Nanobody variants against human COQ4

The target is human ubiquinone biosynthesis protein COQ4 homolog, mitochondrial (COQ4).

Target sequence: SDGAGPLYSHHLPTSPLQKGLLAAGSAAMALYNPYRHDMVAVLGETTGHRTLKVLRDQMRRDPEGAQILQERPRISTSTLDLGKLQSLPEGSLGREYLRFLDVNRVSPDTRAPTRFVDDEELAYVIQRYREVHDMLHTLLGMPTNILGEIVVKWFEAVQTGLPMCILGAFFGPIRLGAQSLQVLVSELIPWAVQNGRRAPCVLNLYYERRWEQSLRALREELGITAPPMHVQGLA

Starting nanobody, numbered sequentially along the chain: EVQLVESGGGLVQAGGSLRLSCAASGFTFSRYDMDWYRQAPGKQRVVVASIYTGGSTKYSNSVKGRFTISRDNAKNTVYLQMNSLKPEDTAVYYCAAAASTYYSGWGEDYWGQGTQVTVSS

Structure prediction before any mutation:
């Protein structure tokens, strides 16, 4: 299509008004059903431009981050060698990532393509964030239940500043029961915020080159401390 | 019943060497990271060496180049070869094990009873 072809595959150009409507609608839908990952994606794409520029700029200044931006690695079933990951030692990043996927019944292929970011490099940055989200669950020891997702969102909000993460962190708890909310506020949020401030930017980590690294060693490198409790059994 | 039993400690002159062994039973040894800690009199217990399930190792700065940690999964045993010993290495040495899973692995699950190492000047 043209001398003015799309900025990247799947790009859908939208006016500022259209972006506003998409942001409002997607925020409402994501609050109604937090498992609507497609709506969370739309929200992030329509509200994140300035924050994505900040993230991209800091990635450029970091040697590992710059390499990621240049090489554009992807995490999906088409790029992962699952047999190789399964053969890695117990406790390696790659092996524990597979354990996380299996225990939580999640697949890397559930991510929608990026559509509404009007810059090719920033579109990669948000796509990369989505693809490494499950690594953050793995690093933090968090399941994909509602409480675990909210805790990861607080960590991501501190780390990235993305509007979708901030909104998810503050409004996601609307569906929690009183006991889970109390634990979240008194224990889990302080932990997530502290770790988010202490750890270096986790988007600067080239996970595909670290599959063999001990997860315990990686957590020590990043300064990630034990969660105050096991979230797996909580609603 | 889980057991970690240290051996090989004793009295040695400065500059000498000792090899500590830790025999493990009651759990799947190959799925655990293994650590050596030491506790000097009046001090807190601190880690001196770690060996992860994949075989990579980590050492505290005070023992790098002098101590070597290794493991034998067939014998369920972890070793600490201590060379060029100094009087400040005098301590009770403990073997410890930690699970290697994404939802755990921050603390030690099992501890041995310790073996005394004394380095005379």
């Amino acid at each position: 299509s043209d001398g003015a072809g799309p900025l990247y595959s799947h790009h859908l150009p939208t006016s500022p008004l259209q972006k506003g409507l998409l942001a409002a609608g997607s925020a409402a839908m994501a609050l109604y059903n937090p498992y609507r990952h497609d709506m969370v994606a739309v929200l992030g794409e329509t509200t994140g431009h300035r924050t994505l520029k900040v993230l991209r700029d800091q990635m450029r200044r970091d040697p590992e981050g710059a390499q990621i931006l240049q090489e554009r690695p992807r995490i999906s079933t088409s790029t992962l060698d699952l047999g190789k990951l399964q053969s890695l030692p117990e406790g390696s990043l790659g092996r524990e990532y597979l354990r996380f996927l299996d225990v939580n019944r999640v697949s890397p292929d559930t991510r929608a393509p990026t559509r509404f970011v009007d810059d090719e490099e920033l579109a990669y940055v948000i796509q990369r964030y989505r693809e490494v989200h499950d690594m953050l669950h793995t690093l933090l020891g968090m399941p994909t239940n509602i409480l675990g997702e909210i805790v990861v969102k607080w960590f991501e909000a501190v780390q990235t500043g993305l509007p979708m993460c901030i909104l998810g962190a503050f409004f996601g708890p609307i569906r929690l029961g009183a006991q889970s909310l109390q634990v979240l506020v008194s224990e889990l949020i302080p932990w997530a915020v502290q770790n988010g401030r202490r750890a270096p930017c986790v988007l600067n980590l080239y996970y595909e080159r670290r599959w063999e690294q001990s997860l315990r060693a990686l957590r020590e490198e990043l300064g990630i401390t034990a969660p105050p409790m096991h979230v797996q059994g909580l609603a | 019943e889980v057991q970690l039993v240290e051996s090989g400690g004793g009295l040695v002159q400065a500059g000498g060497s000792l090899r500590l062994s830790c025999a493990a039973s009651g759990f799947t040894f190959s799925r655990y990271d293994m650590d050596w800690y030491r506790q000097a009199p009046g001090k807190q217990r601190v880690v001196v060496a770690s060996i992860y399930t994949g075989g990579s190792t980590k050492y505290s700065n005070s023992v790098k180049g002098r101590f070597t940690i290794s493991r034998d999964n067939a014998k369920n045993t972890v070793y600490l070869q201590m060379n060029s010993l100094k009087p400040e290495d005098t301590a009770v040495y403990y073997c410890a094990a930690a699970a290697s899973t994404y939802y755990s692995g921050w603390g030690e699950d099992y501890w041995g009873q310790g073996t005394q190492v004394t380095v005379s000047s």

All structures and binding outcomes here are computed predictions, and experiments might show otherwise.

The first variant carries Y102F in the binder's CDR3. It seems, in the model, to bind far less strongly than the starting design, which stays the incumbent. Binder Tyr102 lies against target Arg99, Phe100, Thr138 and Gly141 and hydrogen bonds to Asn104. Phenylalanine keeps the ring but lacks the hydroxyl, and the variant has no reliable placement on the target, suggesting that this polar contact matters.

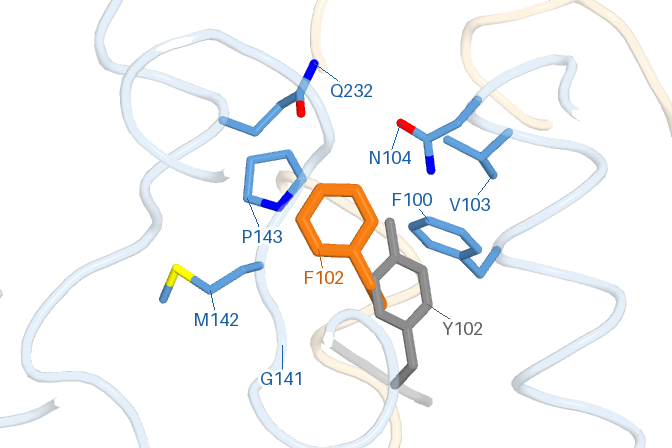
Y102F, with the old side chain gray, the new one orange and target residues, including Phe100, Val103 and Asn104, blue. Throughout, dashed lines are the polar contacts of just the one model drawn; the text counts only contacts that most of the models share.

Here D33E, in CDR1, sharply lowers predicted binding. Binder Asp33 rests against target Arg216 and forms a salt bridge with it, whereas the glutamate variant yields only an uncertain complex. The charge is unchanged, so the extra methylene probably puts the carboxylate out of position.

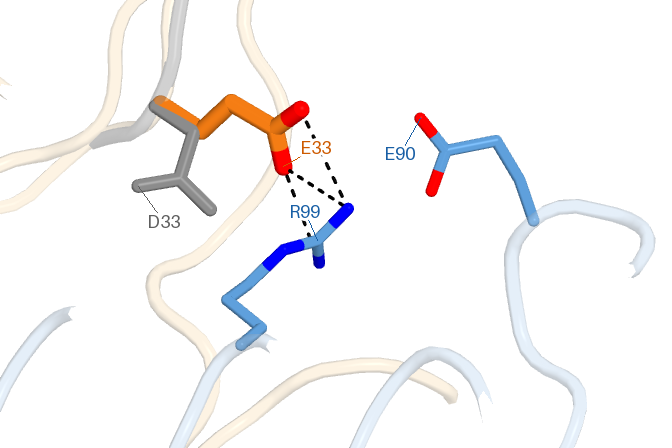
D33E, with the old binder laid onto the new pose, near target Glu90 and Arg99.

With S100D introduced in CDR3, computed affinity rises, and this variant becomes the incumbent. Binder Ser100 only grazes target Gly91 and Glu96. Aspartate settles against Leu215 and Arg216 on a target helix and forms a salt bridge with Arg219, a charge pairing that plausibly explains the gain.

Other contacts shift too. Binder Asp33 gains a hydrogen bond to target Ser214, and binder Tyr103 replaces Tyr102 against target Arg99. Binder Tyr52 loses contact with target Arg216, and binder Thr53 loses its hydrogen bond to the backbone of target Glu90.

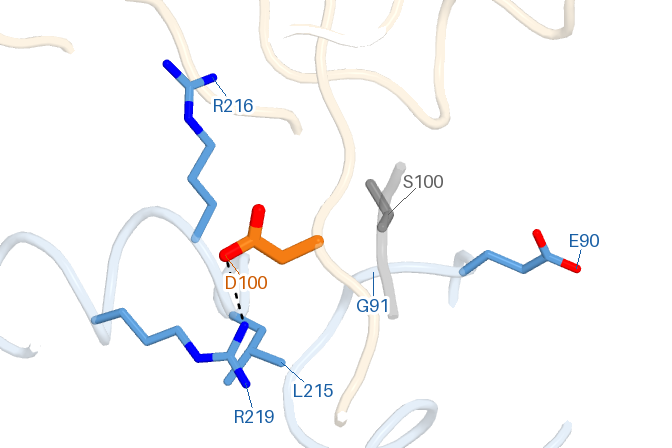
S100D among target Glu90, Gly91, Leu215, Arg216 and Arg219.

Following D35K in CDR1, the target is expected to be bound far worse than by the incumbent. Binder Asp35 makes a salt bridge with target Arg216. Lysine would face that arginine with a like charge, which may be why no convincing binding arrangement emerges.

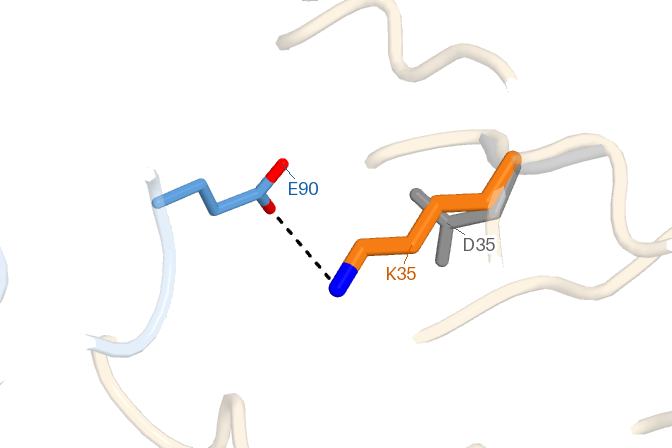
D35K, with the old binder superimposed on the new pose, near target Glu90.

The T53Q variant, altered in CDR2, is predicted to bind much less tightly than the incumbent. Binder Thr53 now only brushes target Ser214, yet with glutamine the complex becomes uncertain. So slight a contact does not explain so large a loss.

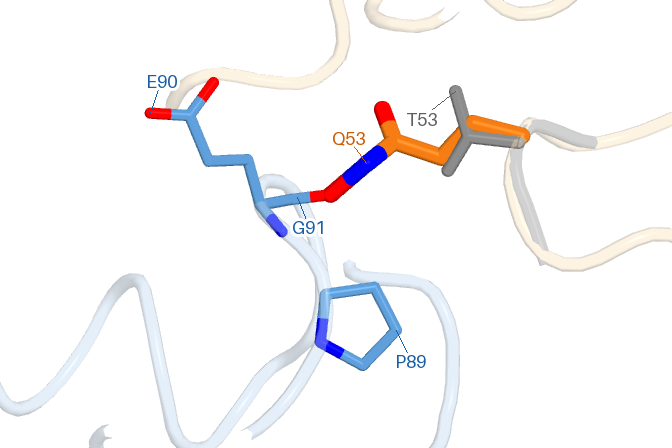
T53Q, with the old binder overlaid on the new pose, beside target Pro89, Glu90 and Gly91.

It seems from the prediction that the D33L variant binds far less strongly than the incumbent. Binder Asp33 hydrogen bonds to target Ser214 and lies along Arg216. Leucine offers neither a hydrogen bonding group nor a negative charge, and the variant finds no dependable fit. Together with the glutamate result, this suggests that the position needs both polarity and a short reach.

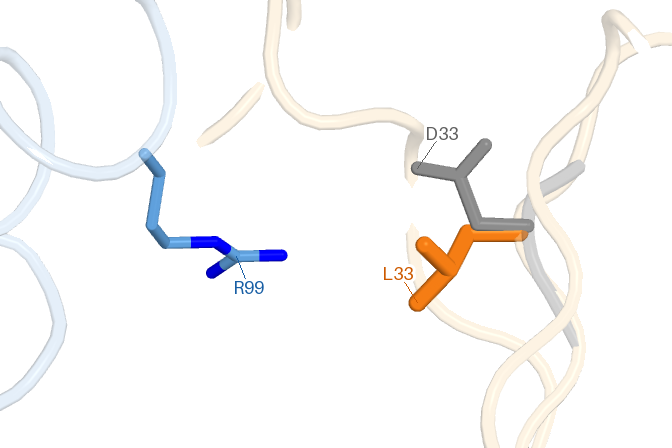
D33L, with the old binder laid onto the new pose, near target Arg99.

Here W106M, in CDR3, greatly lowers modelled binding. Binder Trp106 spreads across target Arg219 and the loop residues Thr225, Ala226 and Pro227, and hydrogen bonds to the backbone of Ile224. The methionine variant cannot be placed reliably. A flexible hydrophobic chain apparently does not replace the broad indole ring and its hydrogen bond donor.

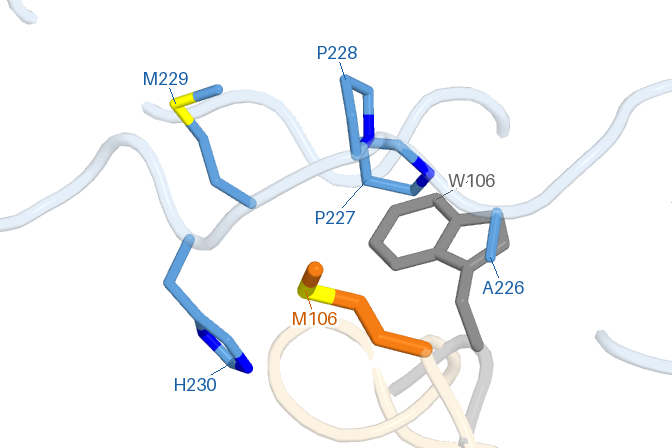
W106M, with the old binder superimposed on the new pose, beside target Ala226 through His230.

With D35S introduced, predicted affinity falls steeply. Serine cannot keep binder Asp35's salt bridge to target Arg216, and the bound arrangement is unresolved. Since a small neutral residue also fares badly, repulsion is unlikely to be the whole explanation for lysine. The acid itself appears to be needed.

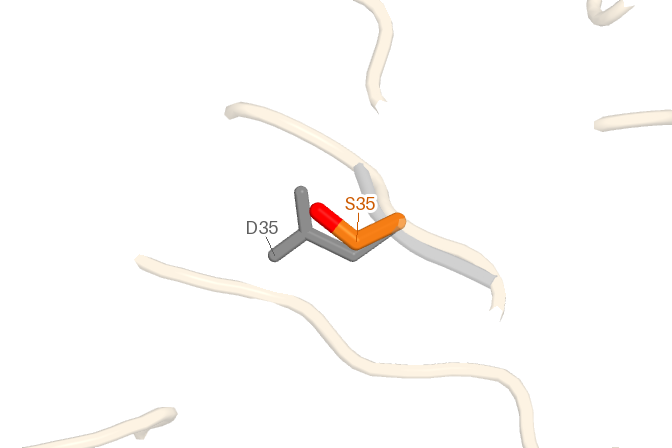
D35S, with the old binder overlaid on the new pose and no target residue close enough to draw.

Following A99R in CDR3, the target is expected to be bound far better, and the substitution joins S100D in the incumbent. Binder Ala99 has no steady target contact. The new arginine lies near the target's own Arg99, a meeting of like charges that would normally be unfavorable. Meanwhile, binder Thr53 regains its hydrogen bond to the backbone of target Glu90, and binder Asp33 loses its bond to target Ser214. These contacts do not account for the size of the gain.

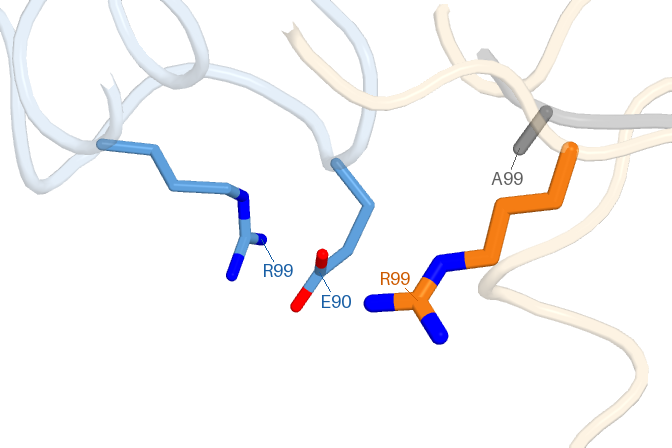
Binder substitution A99R beside target Glu90 and Arg99.

The W106N variant is computed to bind much less tightly than the incumbent. Binder Trp106 here covers target Leu140, Arg219 and Ile224 through Pro227, still bonding to the Ile224 backbone. Asparagine can donate a hydrogen bond but gives no trustworthy complex, probably because it lacks the ring's reach and surface.

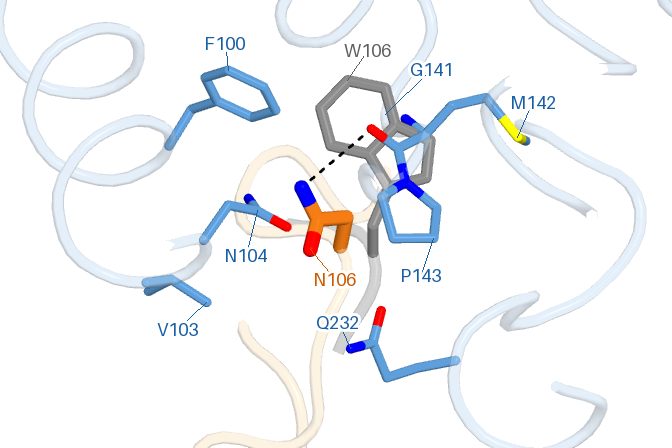
W106N, with the old binder laid onto the new pose, near target Phe100, Val103, Asn104 and Met142.

It seems that the R31T variant, altered in CDR1, binds more strongly than the incumbent in the model, and it is carried forward with S100D and A99R. Binder Arg31 forms a salt bridge with target Glu90, whereas threonine only skims Pro89 and Glu90. Binder Arg99 takes over that bridge and no longer sits close to target Arg99. Removing a competing arginine may therefore free it to pair with the acid. Binder Asp33 also recovers its hydrogen bond to target Ser214, while binder Thr53 again loses its bond to the Glu90 backbone.

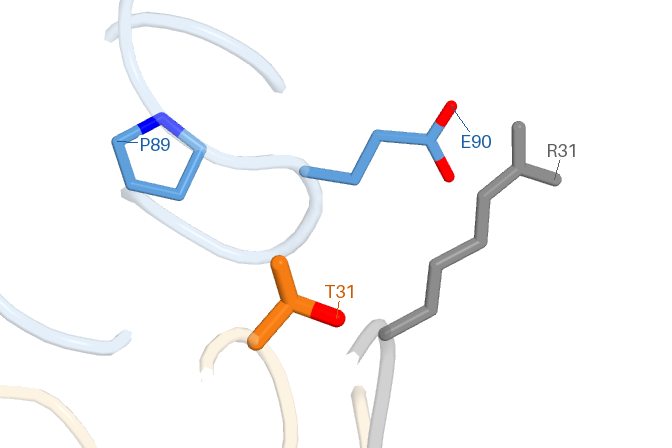
R31T beside target Pro89 and Glu90.

Here W106N, repeated on the new incumbent, sharply lowers predicted binding. Binder Trp106 still lies over target Arg219 and the loop from Ile224 to Pro227, and asparagine again leaves the binder without a settled position. The gain from R31T does not appear to make the ring dispensable.

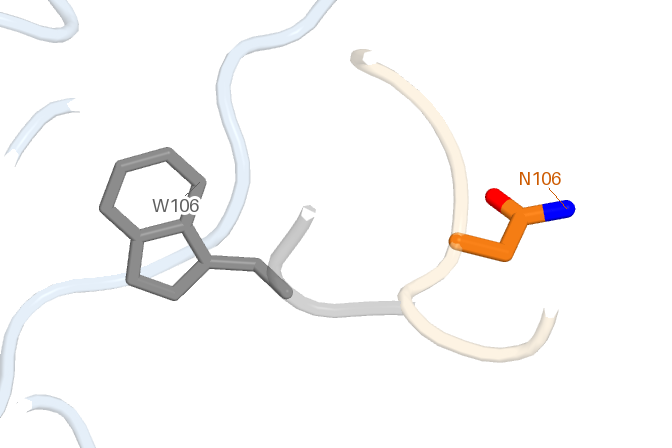
W106N, with the old binder superimposed on the new pose and no target residue near enough to show.

With T101W introduced in CDR3, computed affinity falls far below the incumbent's. Binder Thr101 hydrogen bonds to target Arg219 through its backbone. Tryptophan could keep such a bond in principle, but no reliable complex results, perhaps because its bulk displaces the binder's loop.

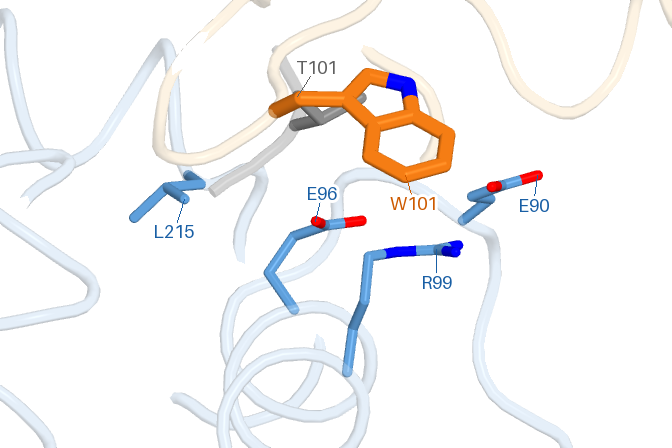
T101W among target Glu90, Glu96, Arg99 and Leu215.

Following D100L, the target is expected to be bound far worse than by the incumbent. Binder Asp100 contacts target Leu215 and Arg216 and forms a salt bridge with Arg219. Leucine cannot make that bridge, and the binder's placement becomes uncertain. Aspartate outperforms both serine and leucine, which points to its charge as the useful feature.

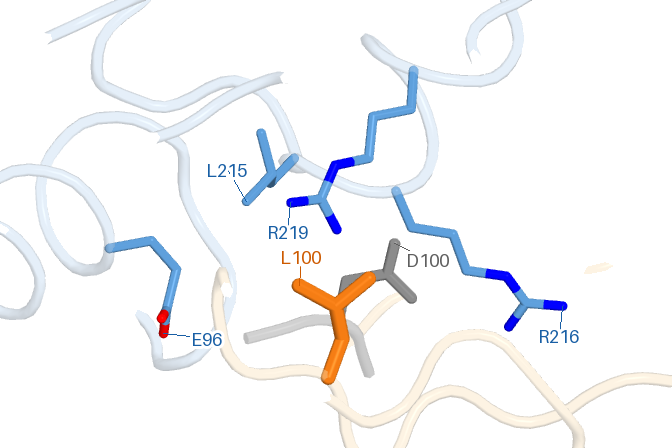
D100L among target Glu96, Leu215, Arg216 and Arg219.

The best design of the series combines R31T, A99R and S100D. It is predicted to bind far better than the start, with a confidently modelled interface.

Final sequence: EVQLVESGGGLVQAGGSLRLSCAASGFTFSTYDMDWYRQAPGKQRVVVASIYTGGSTKYSNSVKGRFTISRDNAKNTVYLQMNSLKPEDTAVYYCAAARDTYYSGWGEDYWGQGTQVTVSS

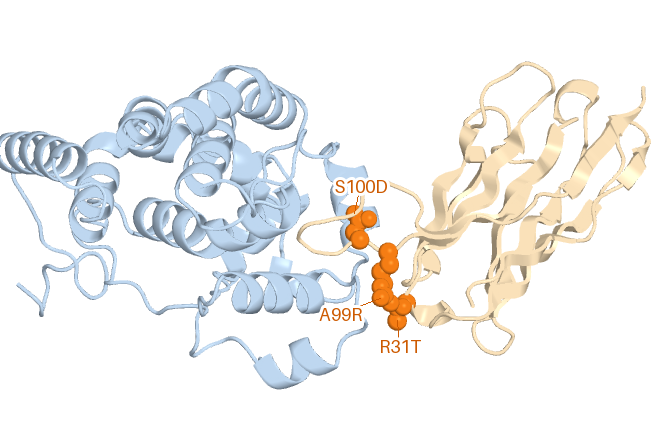
The final complex, with the target pale blue, the binder pale orange and side chains that differ from the start as orange spheres.

The predictions favor a binder that meets the target's basic helix with acids: binder Asp33, Asp35 and Glu108 around target Arg216, and binder Asp100 at target Arg219. The binder backbone at 101, 102 and 104 also holds Arg219. Aromatic side chains that can hydrogen bond carry much of the rest, with binder Tyr102 by target Phe100 and Asn104, and binder Trp106 on the target loop from Ile224 to Pro227. Binder Tyr52 bonds to target Glu220, although its contribution, like that of Glu108, is untested. Near target Glu90, the preferred binder combination is arginine at 99 with threonine at 31.

The predictions disfavor lengthening the acid at binder position 33, removing the negative charge at 33, 35 or 100, dropping the hydroxyl at 102, and trading the ring at 106 for a smaller side chain. At 53 and 101, they prefer threonine to the larger residues tried.